Interviewer: The target is an HTH asnC-type domain-containing protein, or possibly one domain of it: MSAQLDQYDCKIIHHLQQNGRLTNQELAEMVGLSTSQCSRRRILLEQKNIIAGYYAQISPIADPTPITGIIELKITNYNHENYENFINFVQITSSIKDIYKLTGHYDFLFKVAVKDFNEMSQLISRLSSNEFCVCNLNTSIVLEKLKENSITY

The starting minibinder is: RPLTRREIRALKREYLLEVIRLFAEFEEELRRVSPDDRAARKAIEERYNALFNEAKARYLERLRSA

This is the structural model for those sequences.
Amino acid sequence: MSAQLDQYDCKIIHHLQQNGRLTNQELAEMVGLSTSQCSRRRILLEQKNIIAGYYAQISPIADPTPITGIIELKITNYNHENYENFINFVQITSSIKDIYKLTGHYDFLFKVAVKDFNEMSQLISRLSSNEFCVCNLNTSIVLEKLKENSITY
Amino acid sequence: RPLTRREIRALKREYLLEVIRLFAEFEEELRRVSPDDRAARKAIEERYNALFNEAKARYLERLRSA
Repeated sequence: MSAQLDQYDCKIIHHLQQNGRLTNQELAEMVGLSTSQCSRRRILLEQKNIIAGYYAQISPIADPTPITGIIELKITNYNHENYENFINFVQITSSIKDIYKLTGHYDFLFKVAVKDFNEMSQLISRLSSNEFCVCNLNTSIVLEKLKENSITY
Repeated sequence: RPLTRREIRALKREYLLEVIRLFAEFEEELRRVSPDDRAARKAIEERYNALFNEAKARYLERLRSA
């Protein structure tokens, strides 16, 4: 199903990407619509899943999971059941924030966020268990986030 | 006295560099032990968990200091 977006819908999306807490009145002033027109358009964009969600960015002072890691891994000799079990596990694991299936040497890249080393160690241990047929696993600890989701730090 | 933004950033960077160093040492020790020697691997995990907890505690204490 294709969504058709006009110039006002695109402006609404653009401004909300920068500040998701804009009121419909503030948004209307920025876009050049009435408040009611912005409200209706915003609701439709949300209902059509064009605006898929809103999220808070948390300051390091209050960050419960300050250690960010990049895990790259390769799975070998898996059958459908083992693959399905692996995918289900990583998708429901709260410390795994992003999952990418790769081309190249590794099959997957995960961005993870953990509260401490014990949580990281437990995650690596579980991913390395015989259950998932992981043959190569590489973990890097992120020293600094310089830019993320088009936000420069 | 309260810490400046630059000082807080420096403390966090110092902490994460220590975490990175400890993690590299942890991985090296695990490579020297058979994957099947669960007792040796668990002992390494417990020792490094303690070292990481100590590093975290020092970092948090320095964030609180005036």

What does the site look like?

Designer: It combines hydrophobic target residues, including P60, I61, P66, I67, F117, M120, I141 and L143, with polar ones such as D63, D116, N118, S121 and E144. The binder has two helices and starts without a reliable docked position. All structures and outcomes here are unverified predictions from a structural model.

Interviewer: How does F52→V, in the binder's second helix, compare with the start in affinity?

Designer: It is predicted to fall short. Neither version docks reliably, so contacts cannot explain why, though valine is smaller and less comfortable in a helix.

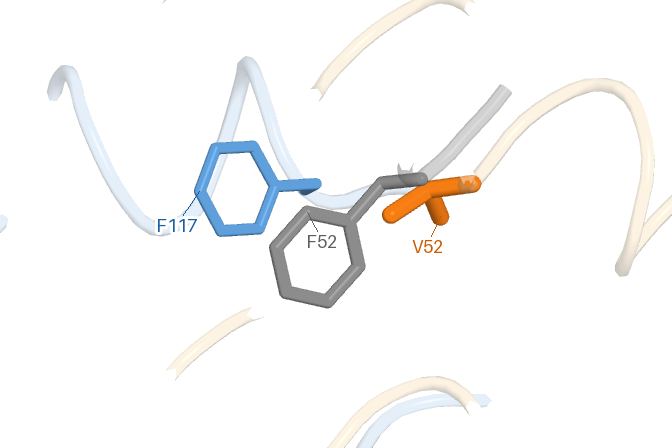
F52→V near target F117, with the old side chain gray, the new one orange and target residues blue. Only one of the repeated predictions is pictured each time, with dashes for its possible hydrogen bonds; a bond that most other predictions lack is treated as absent in the text.

Interviewer: How does L16→R/E45→I, one edit in each helix, affect the favourability of binding?

Designer: It goes down in the model. One position gains a charge and the other loses one, but with no settled pose I cannot blame either.

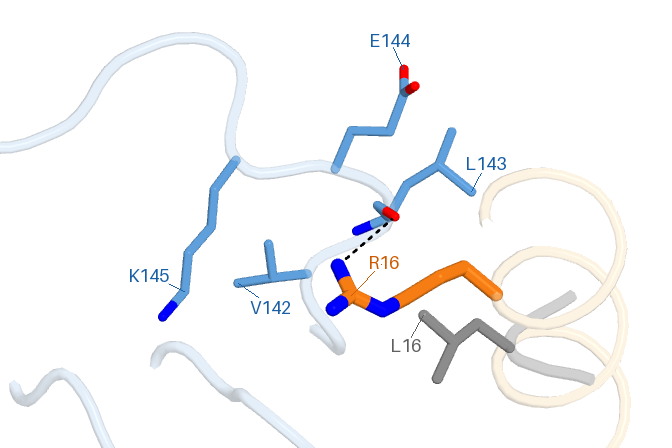
L16→R near target V142, L143, E144 and K145.

Interviewer: Is complex formation favoured or disfavoured by L17→K/E45→L?

Designer: Disfavoured, by prediction. Again the first helix trades a leucine for a charge and the second gains a hydrophobic residue. The placement stays uncertain, leaving the cause open.

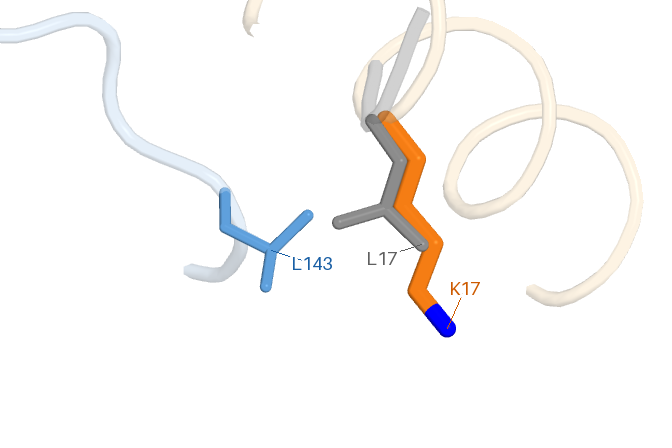
L17→K near target L143.

Interviewer: Does E27→L/K56→W give the target a stronger partner?

Designer: No, a weaker one is expected. Replacing a charge with a hydrophobic side chain on each helix yields no dependable pose, so there are no contacts to interpret.

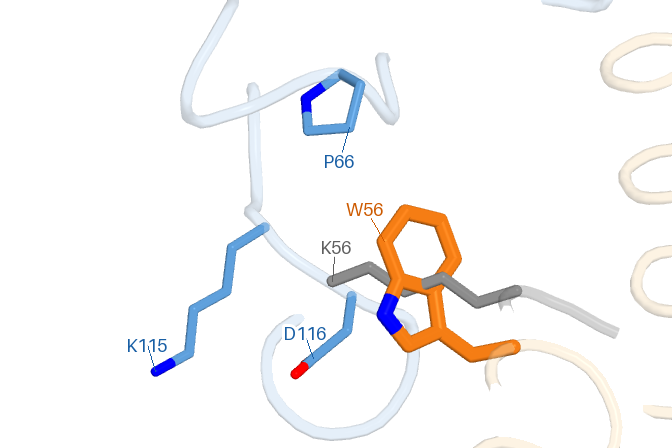
K56→W near target P66, K115 and D116.

Interviewer: Does I20→F/F26→W leave binding better or worse?

Designer: Neither; computed binding is about equal, although a pose now emerges. On the first helix, W26 rests against target F117 and S121, while F20 only grazes target I141 and L143. The larger rings bring no clear benefit, so the start remains the best design so far.

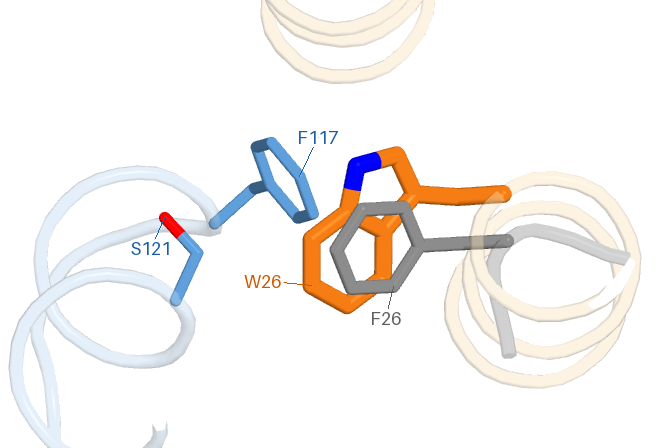
F26→W beside target F117 and S121.

Interviewer: How does the L16→M mutant compare in affinity?

Designer: It closely matches the start in the prediction. This mutant also adopts a definite pose, with flexible M16 against the target's hydrophobic L143. That is a sensible pairing, but the edit is not kept on its own.

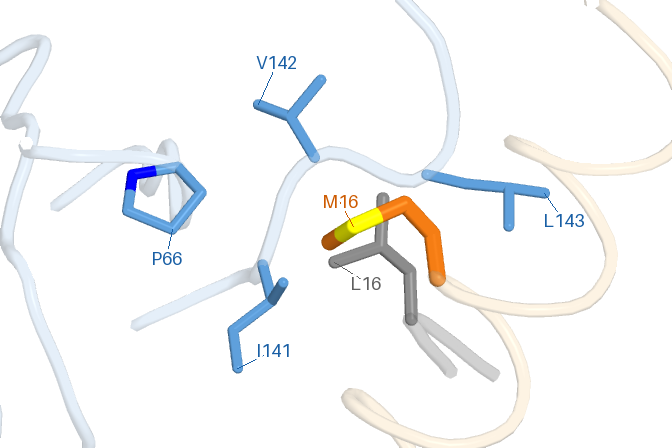
L16→M with target P66, I141, V142 and L143.

Interviewer: What does I8→R/F52→Y do to the favourability of binding?

Designer: The model has it going down. The edits add a charge early in the first helix and a hydroxyl to the ring at 52. Without a trustworthy pose, contacts offer no explanation.

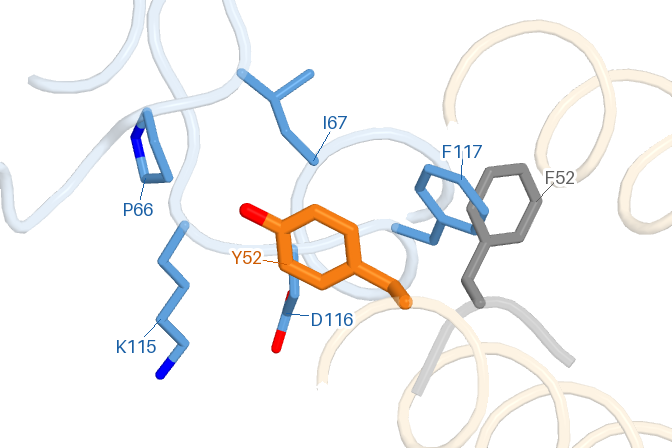
F52→Y with target P66, I67, K115, D116 and F117.

Interviewer: Is complex formation favoured by L16→M/K56→R?

Designer: Favoured, the model says, and this becomes the best design so far. Where the start had no settled contacts, M16 meets target L143, and R56 hydrogen-bonds to the backbone of target P60 and D63 while lying against P66. Since L16→M alone made little difference, K56→R appears decisive, at least alongside M16. Arginine's branched tip can donate hydrogen bonds over a wider span than lysine's, and tryptophan, tried earlier, has no such tip.

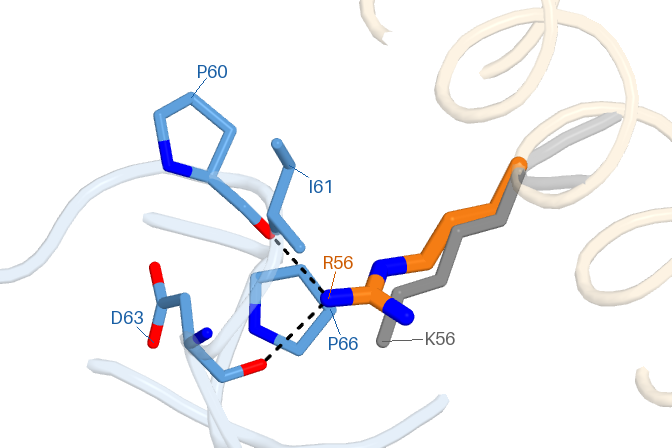
K56→R with target P60, I61, D63 and P66, the old binder laid onto the new pose.

Interviewer: Does Y15→H/F26→M give the target a stronger partner than that?

Designer: Yes, a stronger predicted partner, and both edits are carried forward. Position 15 makes no lasting target contact either way. F26 touched target F117 and S121, whereas M26 keeps only F117.

Elsewhere, binder F23 gains target T139, and binder N49 gains hydrogen bonds to target D116 and the N118 backbone. Binder R5 loses its bond to the target's Y153 backbone, while binder E45 and F52 part from target N118 and P66, respectively. The helices may be settling differently, but neither edit can take the credit alone.

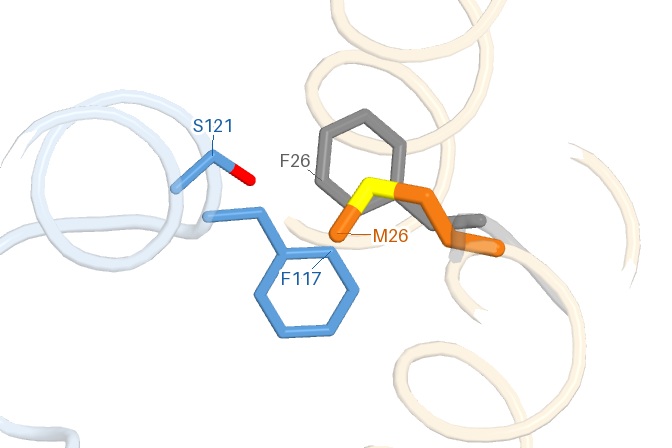
F26→M beside target F117 and S121.

Interviewer: Does I20→L/F52→L leave binding better or worse than the best design so far?

Designer: Far worse in the prediction, and the binder loses its defined position. I20 had nestled against target I141 and L143, and F52 against target I67, D116 and F117. Leucine is hydrophobic too, so shape probably matters. Every mutant replacing F52 has fared worse, which points to its plain aromatic ring, although I20→L may share the blame.

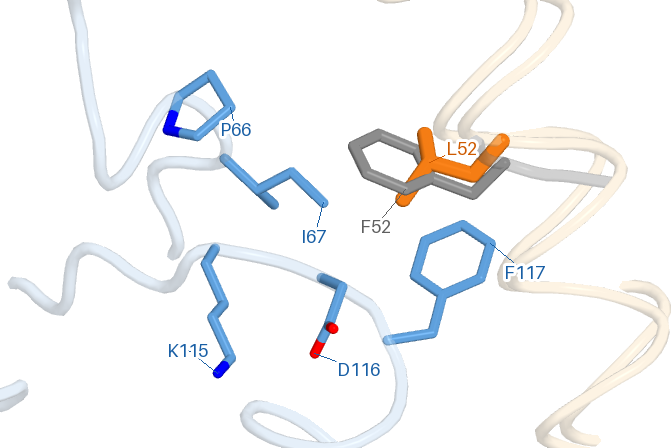
F52→L with target P66, I67, K115, D116 and F117.

Interviewer: How does N53→Y compare in affinity?

Designer: It is predicted to outperform the best design so far, and it is kept. N53, on the second helix, had no stable contact. Y53 both lies against target D116 and hydrogen-bonds to it, so the longer side chain seems to bridge a gap that asparagine could not. Binder R9 also gains a salt bridge with target E144.

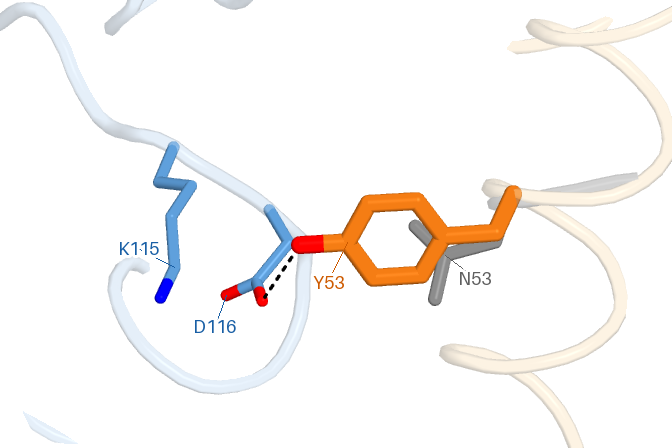
N53→Y beside target K115 and D116.

Interviewer: How is the favourability of binding affected by E45→V/E46→D?

Designer: It goes up in the model, and both edits stay. E45 touched target S121, while V45 touches both N118 and S121. E46 only brushed target N118, and D46 has no persistent contact. Binder N49 also loses its packing against target N118.

Compact valine may fit well there, and less negative charge facing the target may help. Yet isoleucine and leucine at 45 appeared in mutants that fared worse, with other accompanying edits and no reliable pose, so hydrophobicity is no guarantee. Nor is V45 separated from D46.

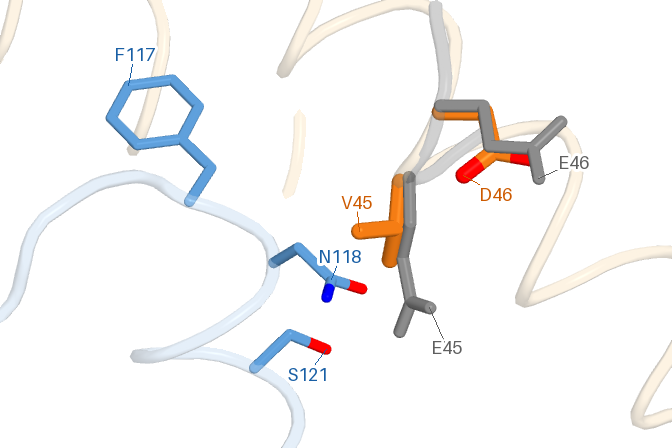
E45→V/E46→D with target F117, N118 and S121.

Interviewer: Is complex formation favoured or disfavoured by R1→G?

Designer: Neither; it is predicted to be essentially unaffected. This residue sits in the loop that begins the binder and does not engage the target in either form. R1 stays.

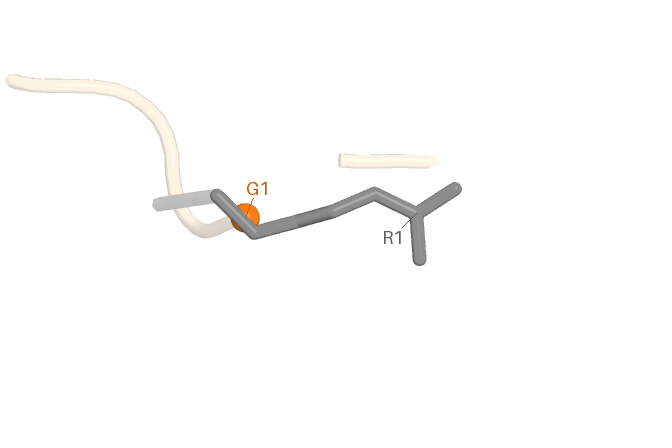
R1→G, with no target residue close enough to be drawn.

Interviewer: Does I8→R/A40→R give the target a stronger partner?

Designer: No, the computed partner is equivalent, and the edits are dropped. Neither position, one on each helix, holds a target contact before or after. Tolerance of R8 here hints that F52→Y caused the earlier setback, though the background differs.

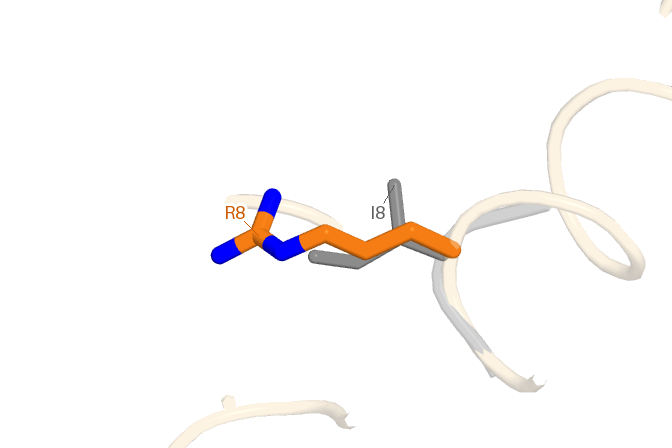
I8→R, with no target residue near enough to show.

Interviewer: Does R1→G/R38→E leave binding better or worse?

Designer: Neither; predicted binding is about equal. Both positions stay clear of the target, which probably explains why even a charge reversal on the second helix matters so little. The best design so far stands.

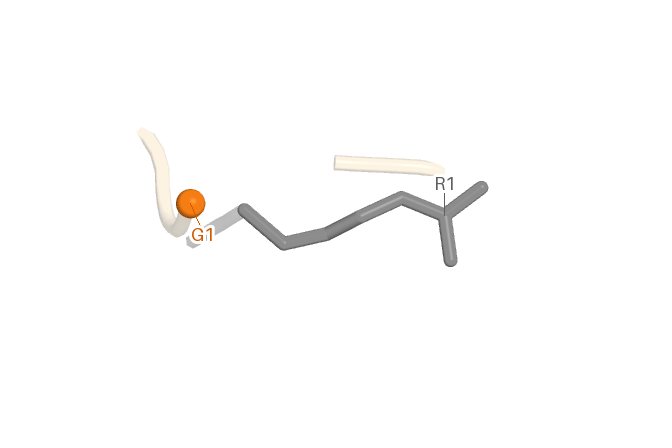
R1→G, with no target residue within drawing range.

Interviewer: How does F23→M compare in affinity?

Designer: It falls short in the prediction. From the first helix, F23 spans target F117, M120, T139 and I141. Methionine retains the others but loses T139, and a new contact between binder L63 and target I61 does not compensate. The broad, rigid ring probably fills this space more completely, so F23 stays.

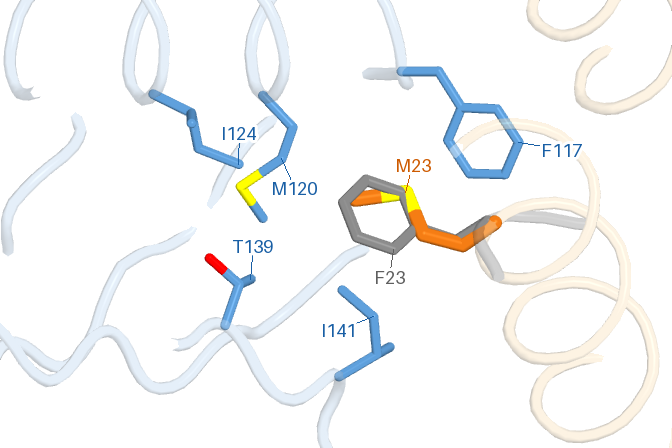
F23→M among target F117, M120, I124, T139 and I141.

Interviewer: What happens to the favourability of binding with L22→Q/M26→L?

Designer: It is about unchanged in the model, so the edits are not adopted. Both first-helix positions lean on target F117 before and after. They seem tolerant, perhaps because glutamine's carbon stem and leucine can each still cover part of that ring.

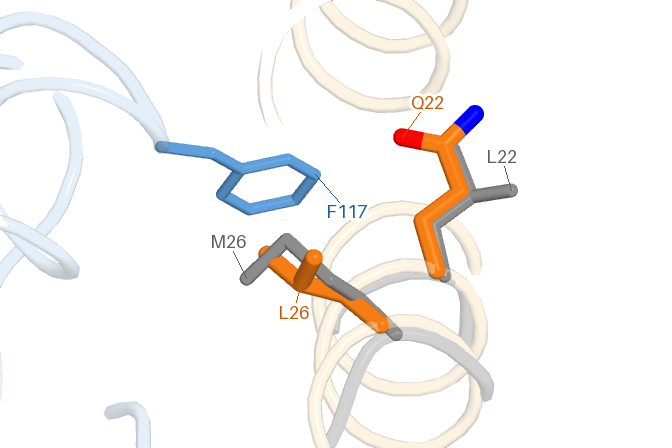
L22→Q/M26→L beside target F117.

Interviewer: Which design is best overall?

Designer: The one carrying Y15→H/L16→M/F26→M/E45→V/E46→D/N53→Y/K56→R. It has a confident modelled interface and is predicted to bind far better than the start.

Its sequence is: RPLTRREIRALKREHMLEVIRLFAEMEEELRRVSPDDRAARKAIVDRYNALFYEARARYLERLRSA

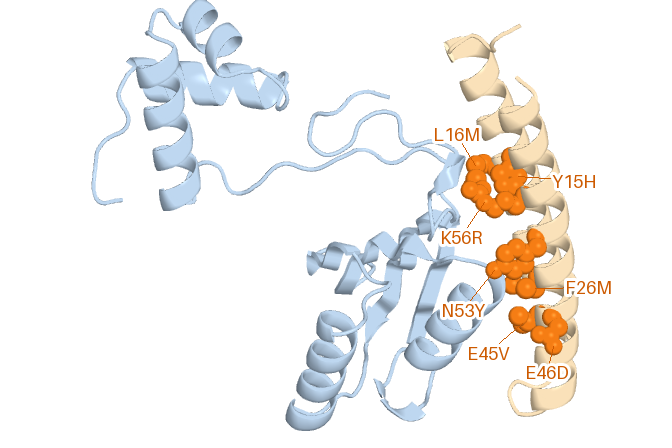
The final complex, with the target pale blue, the binder pale orange and side chains that differ from the start as orange spheres.

Interviewer: What does this target want from a binder?

Designer: The predictions favour a hydrophobic face built around target F117, which binder V19, L22, F23, M26, Y48 and F52 surround. Phenylalanine is preferred at binder 23 and apparently at 52, while 22 and 26 allow more variety. Binder R13, M16, L17 and I20 cover target L143, with I20 also reaching I141. At the far end of the second helix, binder Y59, L60 and L63 gather on target P60.

They also favour well-placed polar groups around that face: arginine at binder 56 for the target's P60 backbone, tyrosine at 53 and asparagine at 49 for target D116, and arginine at 9 for target E144. Valine at binder 45 sits against target N118 and S121, though its benefit is seen only together with D46.

The predictions argue against replacing F23 or F52 and, less firmly, against charges in place of the hydrophobic residues at binder 16 and 17. Extra bulk at binder 20 and 26 brings no evident gain, and neither do the edits tried away from the interface at 1, 8, 38 and 40.